# Fitting a two-helix minibinder to an Arthrobacter acetyltransferase

An aspartate sits at the end of a strand in this acetyltransferase from an unclassified Arthrobacter, with a second aspartate beside it in the adjoining loop. Their acidic corner borders a surface rich in alanine, threonine and leucine, where a 63-residue minibinder is modelled to lay its two helices.

The target sequence: MTTISESIPPTAEALTLYAAVGWTAYTRDPARLERSLAGSHLVLTARDDAGTLLGLARTVSDGESICYLQDILVAPAARRSGIGRALLQDIRHRYQQCMFLALTTDAEGTPDATGSHPFYASMGFRRHADLGLAAFGLRP

The starting binder: NDDEEEEEDEELFRERLEIFAQALENVARDNPGDPELMAFVIAYARTQLLPLYLRMQAKKAAQ

This is the structural model for those sequences.
């Protein structure tokens, strides 16, 4: 049984989860990850009955005009348990009044996109281009 | 019951060990020589693995 809660997990658990999924840009600077979690509009954790941290999702939002899904991650050992879907469903419900829910993910044609694009499509997300939008980014 | 609890402990240990092992592998590959990050991964083992391992060993010794 998996329980989803609004909480910020202890740093060792969070860093280990981020490292386990291979998101090393976050693990290079533990203090930055801590501040990022504290500064998020919402942090959700998914834990089993014994309290093992198996998944995390976090958002940046004003609660009204936009919700940006910054991170959604599930421990590799737990991926077939529906945790990612449950986290995203909880977020969709919490932000259903927002004018726009947005995210960016793996570029088309990369190996990781094979799993992530169908996942987000099955949850009702469309590519920005299909909505008449383009996503622009800058690495400062 | 003891058999059911022992099976649950073994599954829990395996799950956490897999999370730890994958994290350690990625850290070794992508963040070599980062003592602060390694300290957090070690803290995971000390808080999430070691107590469970010791509980499992105590049950075996009681058999």

Every structure here is a prediction, and every verdict on binding is drawn from those predictions without any measurement.

The binder's first helix runs from target D48 and D49 past target A19 and A20. Its second helix lies against target A12, E13, L15 and T16. Each variant makes a few swaps in the parent sequence, meaning the best design so far, and is compared with it. Residues belong to the binder unless marked as the target's.

## The rim of the interface

V27I+E36D changes two peripheral residues: V27 grazes target A19, and E36 rests on target P30. The pair is predicted to be tolerated, with no real gain, and the parent sequence stays. I27 settles against target A19 while the shorter D36 loses its contact, so the two may offset each other or simply matter little.

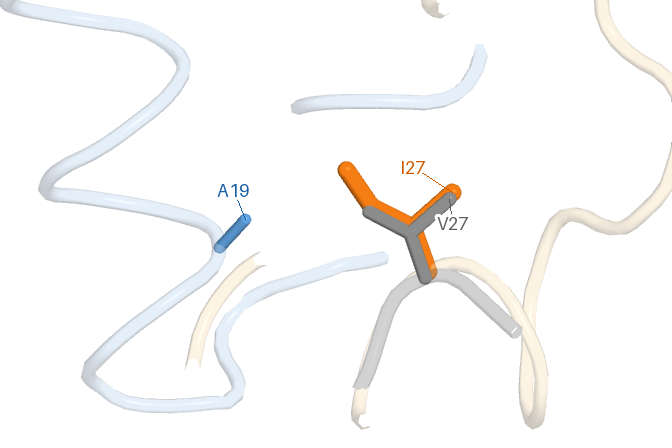
V27I beside target A19, with the old side chain in gray, the new one in orange and the target in blue. Only one of the repeated predictions is pictured each time, with dashes for its possible hydrogen bonds; only those that persist from model to model count as bonds in the text.

## The acidic corner and the second helix

In L12Y+R16H+A43H, the outgoing L12 leans on target A50, R16 hydrogen-bonds to target T52 and the backbone of target A50, and A43 brushes target A12. Predicted affinity is much lower, and the binder has no reliable placement. Histidine may be too short for arginine's bonds, or the new rings may crowd the interface.

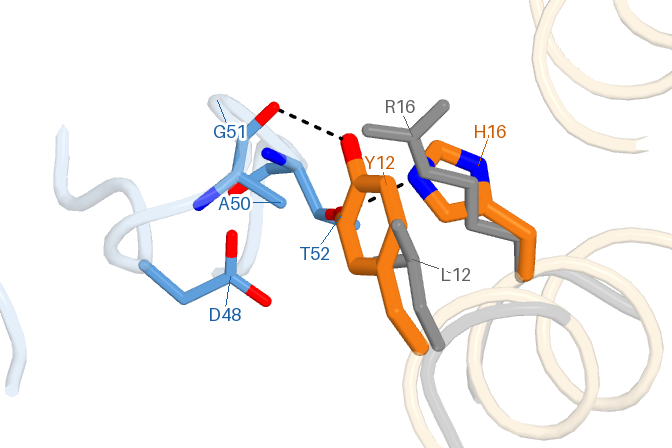
L12Y and R16H near target D48, A50, G51 and T52.

E15A+Y44K replaces a glutamate lying on target L54, close to the like charge of target D48, and a tyrosine covering target E13 and T16. This is predicted to be strongly damaging. No dependable pose emerges, but removing a repulsion seems unlikely to hurt, which points toward lost packing at either position.

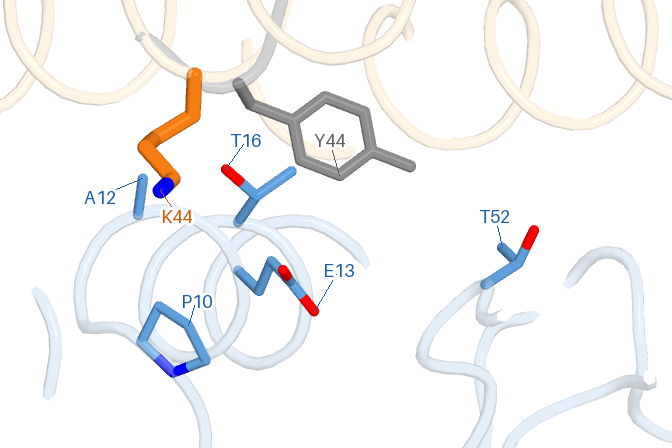
Y44K with target A12, E13 and T16.

E15A+F40T pairs the same alanine swap with a change to F40, whose ring lies among target T11, A12, L15 and P30. Predicted affinity is lower, and the docking is uncertain. Threonine is probably too small and polar for that patch, although E15A may share the blame.

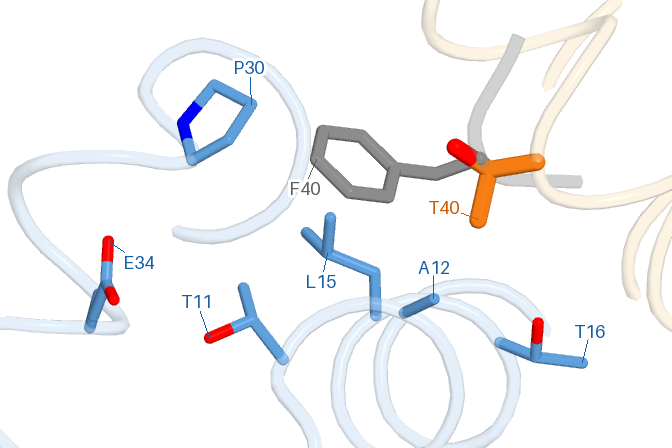
F40T among target T11, A12, L15 and P30.

L12K+E15R alters the leucine on target A50 and the glutamate beside target D48 and L54. The variant is predicted to be advantageous and becomes the parent sequence. K12 still rests on target A50, while R15 keeps the contact with target L54 and forms a salt bridge with target D48. Turning repulsion into attraction is the likely benefit, with the long carbon stems of both residues preserving the packing.

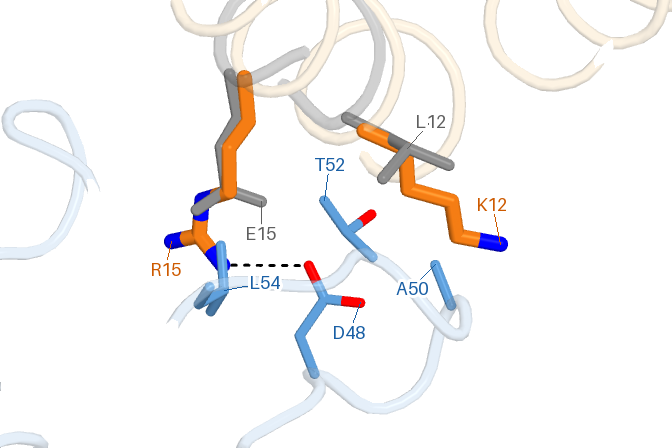
L12K and E15R with target D48, A50, T52 and L54.

## The nonpolar middle

I19S+L37Y exchanges two aliphatic residues, I19 against target A75 and L37 against target T27. Predicted affinity falls sharply, leaving no trustworthy pose. Serine may leave a nonpolar space unfilled, and tyrosine may be too bulky in place of leucine.

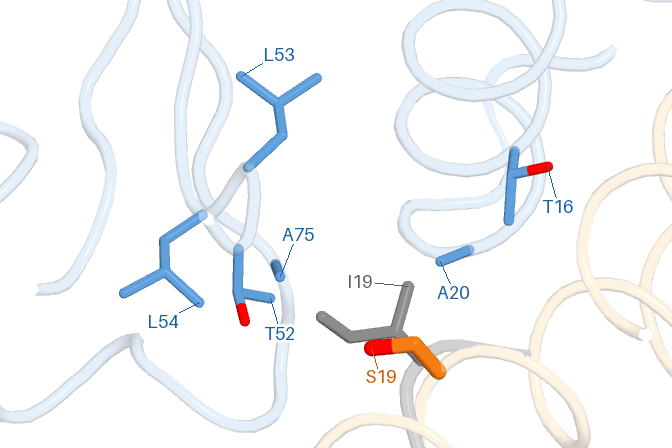
I19S amid target A20, L53, L54 and A75.

E36G+F40W+Y44E reworks the second helix where E36 meets target P30, F40 covers the patch around target L15, and Y44 lies over target E13 and T16. The combination is predicted to be damaging. G36 makes no lasting contact, W40 reaches only target A12 and L15, and E44 shifts to target A12. Gains elsewhere, including a salt bridge from K12 to target D49, do not make up the difference. Plausible costs are the awkwardly large ring, an acid near target E13 and glycine's tendency to loosen helices.

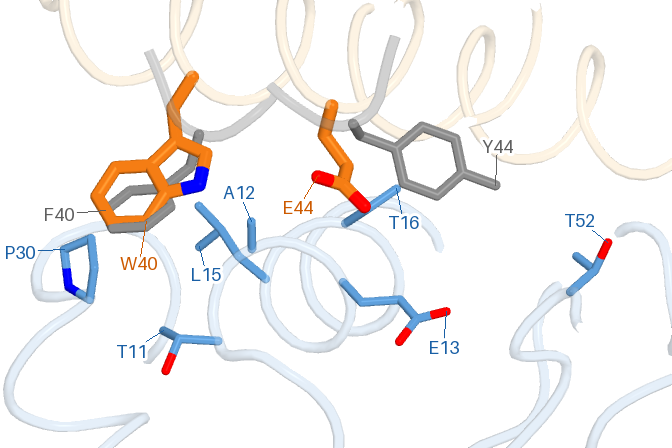
F40W and Y44E facing target A12, E13, L15, T16 and P30.

## Polar contacts along the first helix

R15K+D30A+V41A changes the arginine paired with target D48, the aspartate on target T24 and a valine that skims target T16. Much lower predicted affinity follows, without a clear binding arrangement. Lysine keeps the charge, so its shorter reach or the trimming of the other two side chains may be responsible.

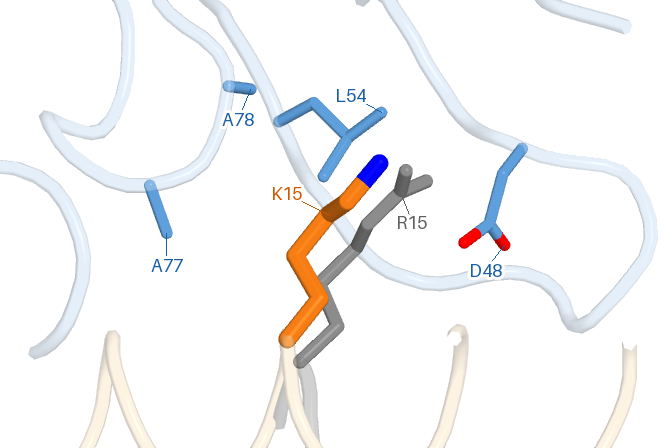
R15K near target D48, L54, A77 and A78.

R15A+N26L+Q48M replaces that same arginine, the asparagine hydrogen-bonded to the backbone of target A19 and A20, and the glutamine touching target E13. These swaps are predicted to be severely damaging. There is no credible pose to inspect, but leucine cannot supply asparagine's hydrogen bonds and alanine cannot form a salt bridge, so both losses could contribute.

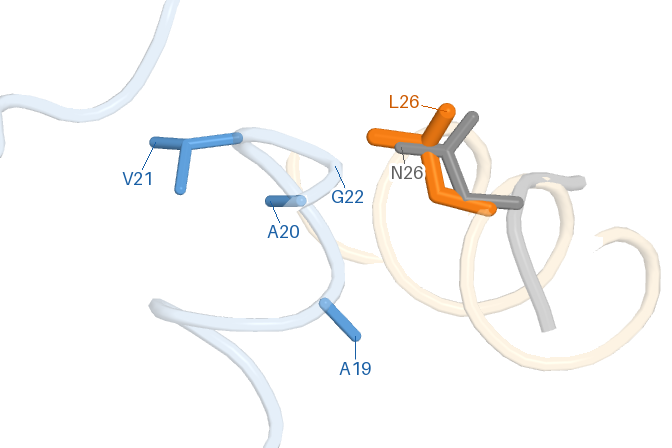
N26L beside target A19, A20, V21 and G22.

With R16K+I19S, the contacts in play are R16's hydrogen bonds to target A50 and T52, and I19's packing against target A75. Predicted affinity is far lower and the placement unresolved. Both variants containing I19S fare badly, which casts suspicion on serine without isolating it.

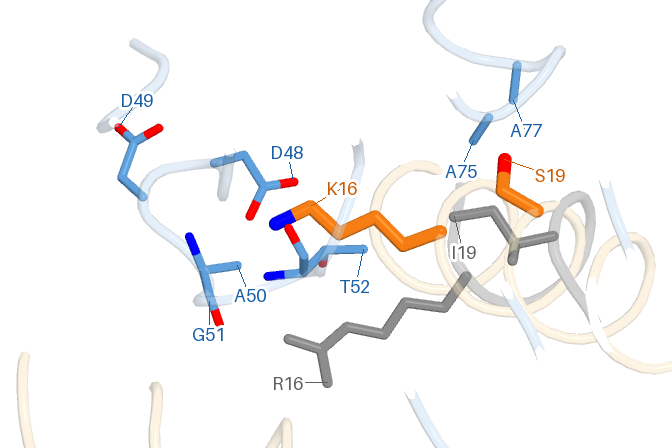
R16K and I19S with target A50, T52 and A75.

R15E+I19E+Q48E puts glutamate in place of residues touching target D48, A75 and E13, respectively. The change is predicted to be highly damaging, and no convincing complex forms. Repulsion is a natural explanation, since two of the new acids would face target acids, while the third would bring charge into nonpolar surroundings.

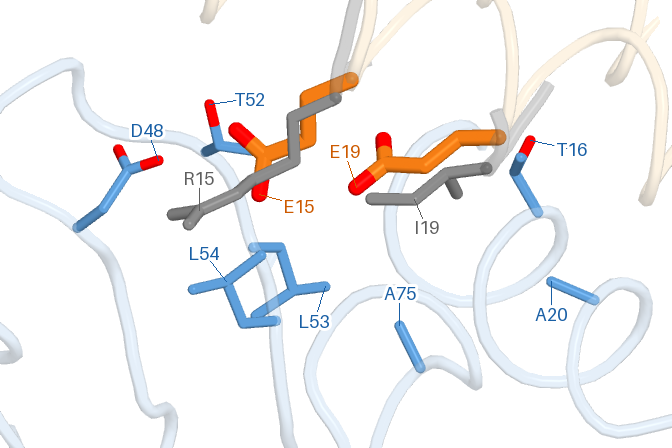
R15E and I19E near target D48, L54 and A75.

N26F+E36I+A43L substitutes hydrophobic side chains for N26, bonded to the backbone of target A19 and A20, E36 on target P30, and A43 at the edge of target A12. Predicted affinity drops steeply. The pose is too uncertain to read, but extra nonpolar surface appears to be a poor exchange for asparagine's hydrogen bonds.

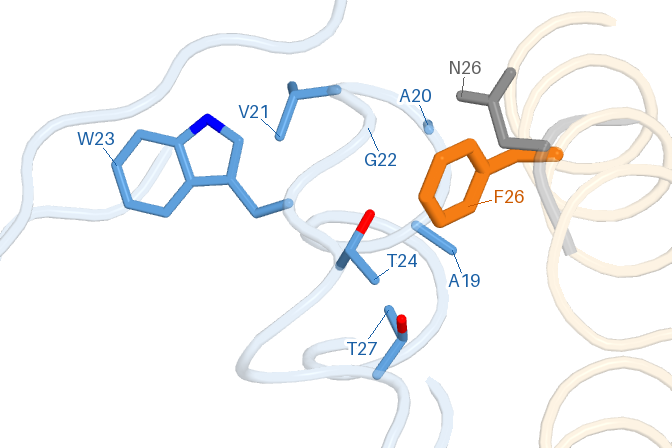
N26F alongside target A19, A20, G22 and T24.

## Across both helices

In D9L+R16A+F40I, D9 has no stable target partner, R16 bonds to target A50 and T52, and F40 covers target T11, A12, L15 and P30. Predicted affinity is higher, and this becomes the parent sequence.

L9 stays clear of the target, A16 only grazes target T52, and I40 retains target A12, L15 and P30. Meanwhile K12 gains a salt bridge to target D49 and R15 reaches target A77. R16's hydrogen bonds are thus dispensable in this setting. Its removal may let the neighbouring cations settle in, or isoleucine may suit its patch better.

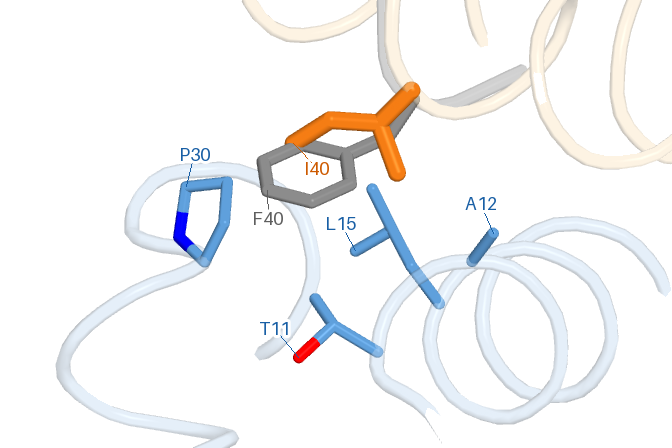
F40I against target T11, A12, L15 and P30.

R15A+N31D removes the arginine that bridges to target D48 and lies along target L54, A77 and A78, and changes a loop asparagine hovering near target T24, T27 and R28. Together they are predicted to be tolerated, leaving the parent sequence in place. A15 keeps almost no contact, but D31 forms a salt bridge with target R28 and D30 hydrogen-bonds to target T24. Gains at one end of the helix may repay the loss at the other.

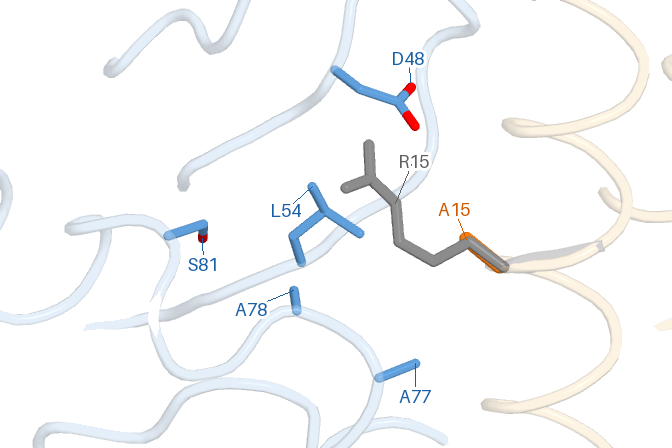
R15A with target D48, L54, A77 and A78.

R15M+I19Y+Y44R also replaces the bridging arginine, along with I19 on target A75 and Y44 on target E13 and T16. Predicted affinity is essentially unchanged, and the swaps are not kept. M15 holds target L54 and A77 without a salt bridge. Y19 spreads over target L17, A20, T52, L53, L54 and A75 and hydrogen-bonds to the backbone of target L53, while R44 pairs with target E13. Again, new interactions may balance the missing bridge.

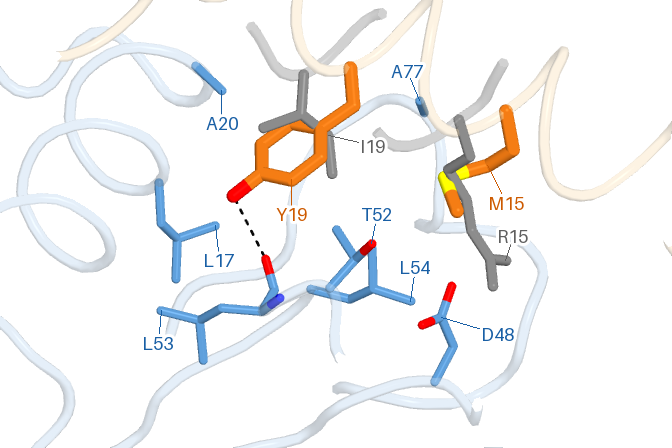
R15M and I19Y among target L17, A20, D48, L53 and L54.

## Along the target helix and its flanking loops

N31A+P35Y+Y44Q changes the loop asparagine near target R28, a proline with no regular target contact, and the tyrosine over target E13 and T16. The set is predicted to be advantageous and is carried forward as the parent sequence. Q44 lies against target A12 and E13, and F20 now meets target T16, but neither A31 nor Y35 engages the target. Glutamine may fit better here, or the other swaps may reshape the turn between the binder's helices.

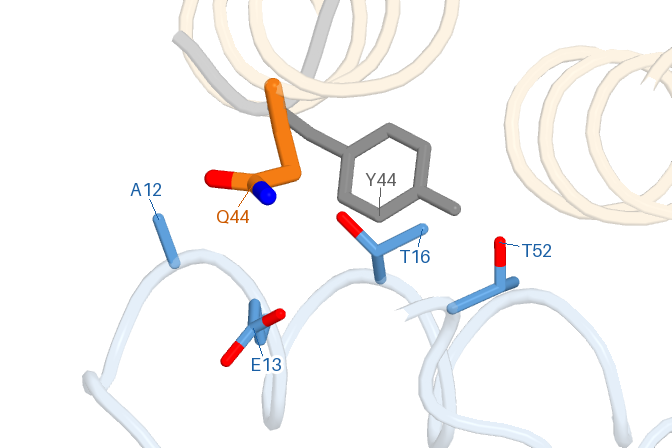
Y44Q beside target A12, E13 and T16.

N26I+L37S+L52I replaces the asparagine bonded to the backbone of target A19 and A20, plus leucines now resting on target L15 and A50. Predicted affinity is much lower. I26 touches target A20 and G22 but makes no hydrogen bonds, S37 bonds to the backbone of target T27, and I52 stays on target A50. Losing N26's bonds is a likely cost, consistent with the leucine and phenylalanine variants, though L37's lost packing may matter too.

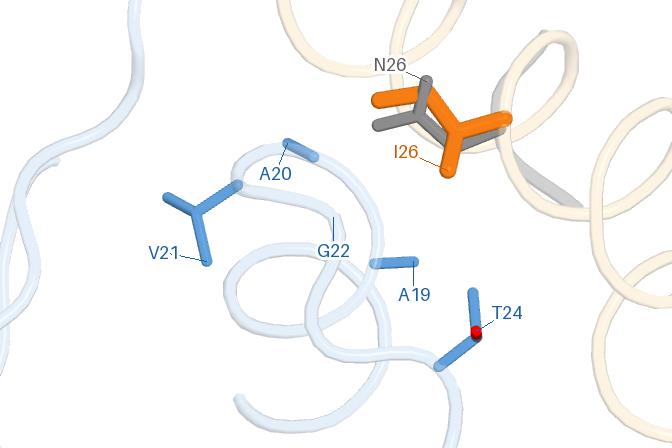
N26I next to target A19, A20 and G22.

F20T+T47K swaps a phenylalanine touching target T16 and a threonine with no persistent target contact. Predicted affinity rises, making this the parent sequence. Neither new residue holds on to the target, so direct contacts do not explain the result. Elsewhere, N26 gains contact with target G22 and D30 hydrogen-bonds to target T24, perhaps reflecting a small shift in seating.

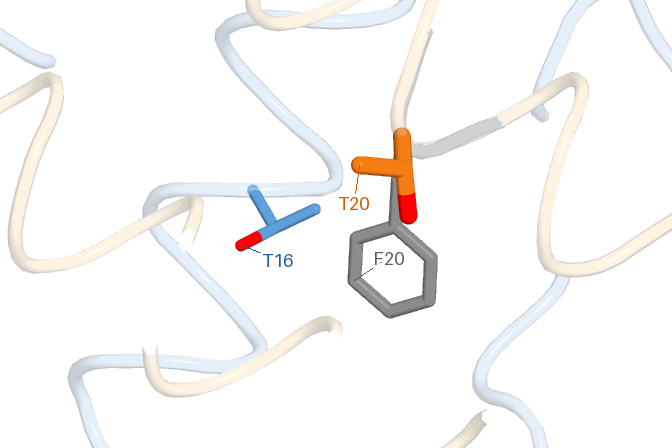
F20T near target T16.

K12E+Q22F+Q44F changes the lysine paired with target D49, a glutamine on target A20 and another on target A12 and E13. The variant is predicted to be very damaging. F22 contacts target A20 and P76, and F44 contacts target E13 and T16, but E12 now sits close to target D48 and D49. That repulsion is the most evident suspect, though the rings are not tested separately.

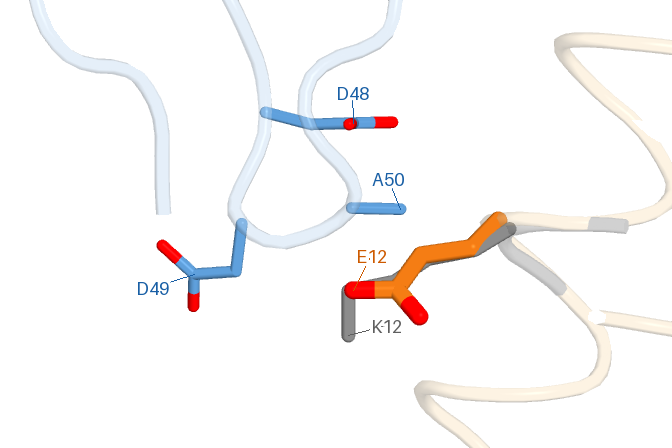
K12E facing target D48, D49 and A50.

## The whole interface

The best design combines L12K+E15R, D9L+R16A+F40I, N31A+P35Y+Y44Q and F20T+T47K. Its predicted affinity is far higher than the starting binder's, and its interface is modelled with confidence.

Its sequence: NDDEEEEELEEKFRRALEITAQALENVARDAPGDYELMAIVIAQARKQLLPLYLRMQAKKAAQ

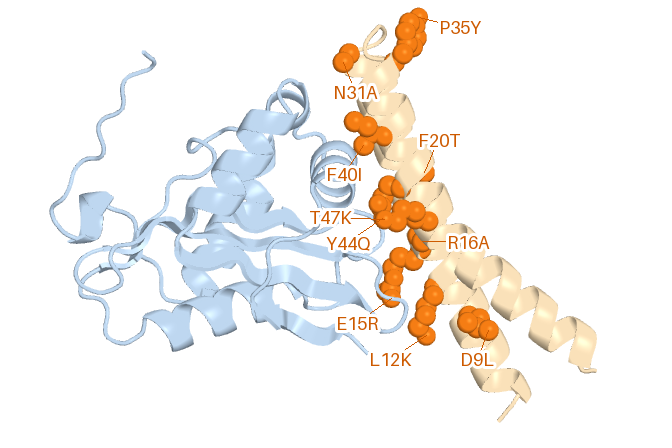
The final complex, with the target in pale blue, the binder in pale orange and side chains that differ from the start as orange spheres.

Because every variant bundles swaps, preferences at single positions remain inferences. At the acidic corner, the predictions favor long, positive side chains, with K12 facing target D49 and R15 facing target D48. The arginine appears replaceable when other interactions are gained.

In the middle, they favor a substantial, largely nonpolar residue at position 19, either isoleucine or, in one combination, tyrosine. The small A23, never varied, fits against target T16, A19 and A20. Beyond it, N26 supplies an amide for the backbone of target A19 and A20, and D30 bonds to target T24. On the second helix, the favored set is aliphatic L37 and I40 around target L15, neutral Q44 beside target E13, and Q48 hydrogen-bonding to target A50 and T52.

The predictions argue against acids at positions 12 and 15, serine or glutamate at 19, hydrophobic replacements for N26, and, more tentatively, threonine or tryptophan at 40. Overall, they favor positive charge at the target's aspartates, moderate hydrophobic bulk along its helix, and a hydrogen-bonding partner for the backbone at that helix's end.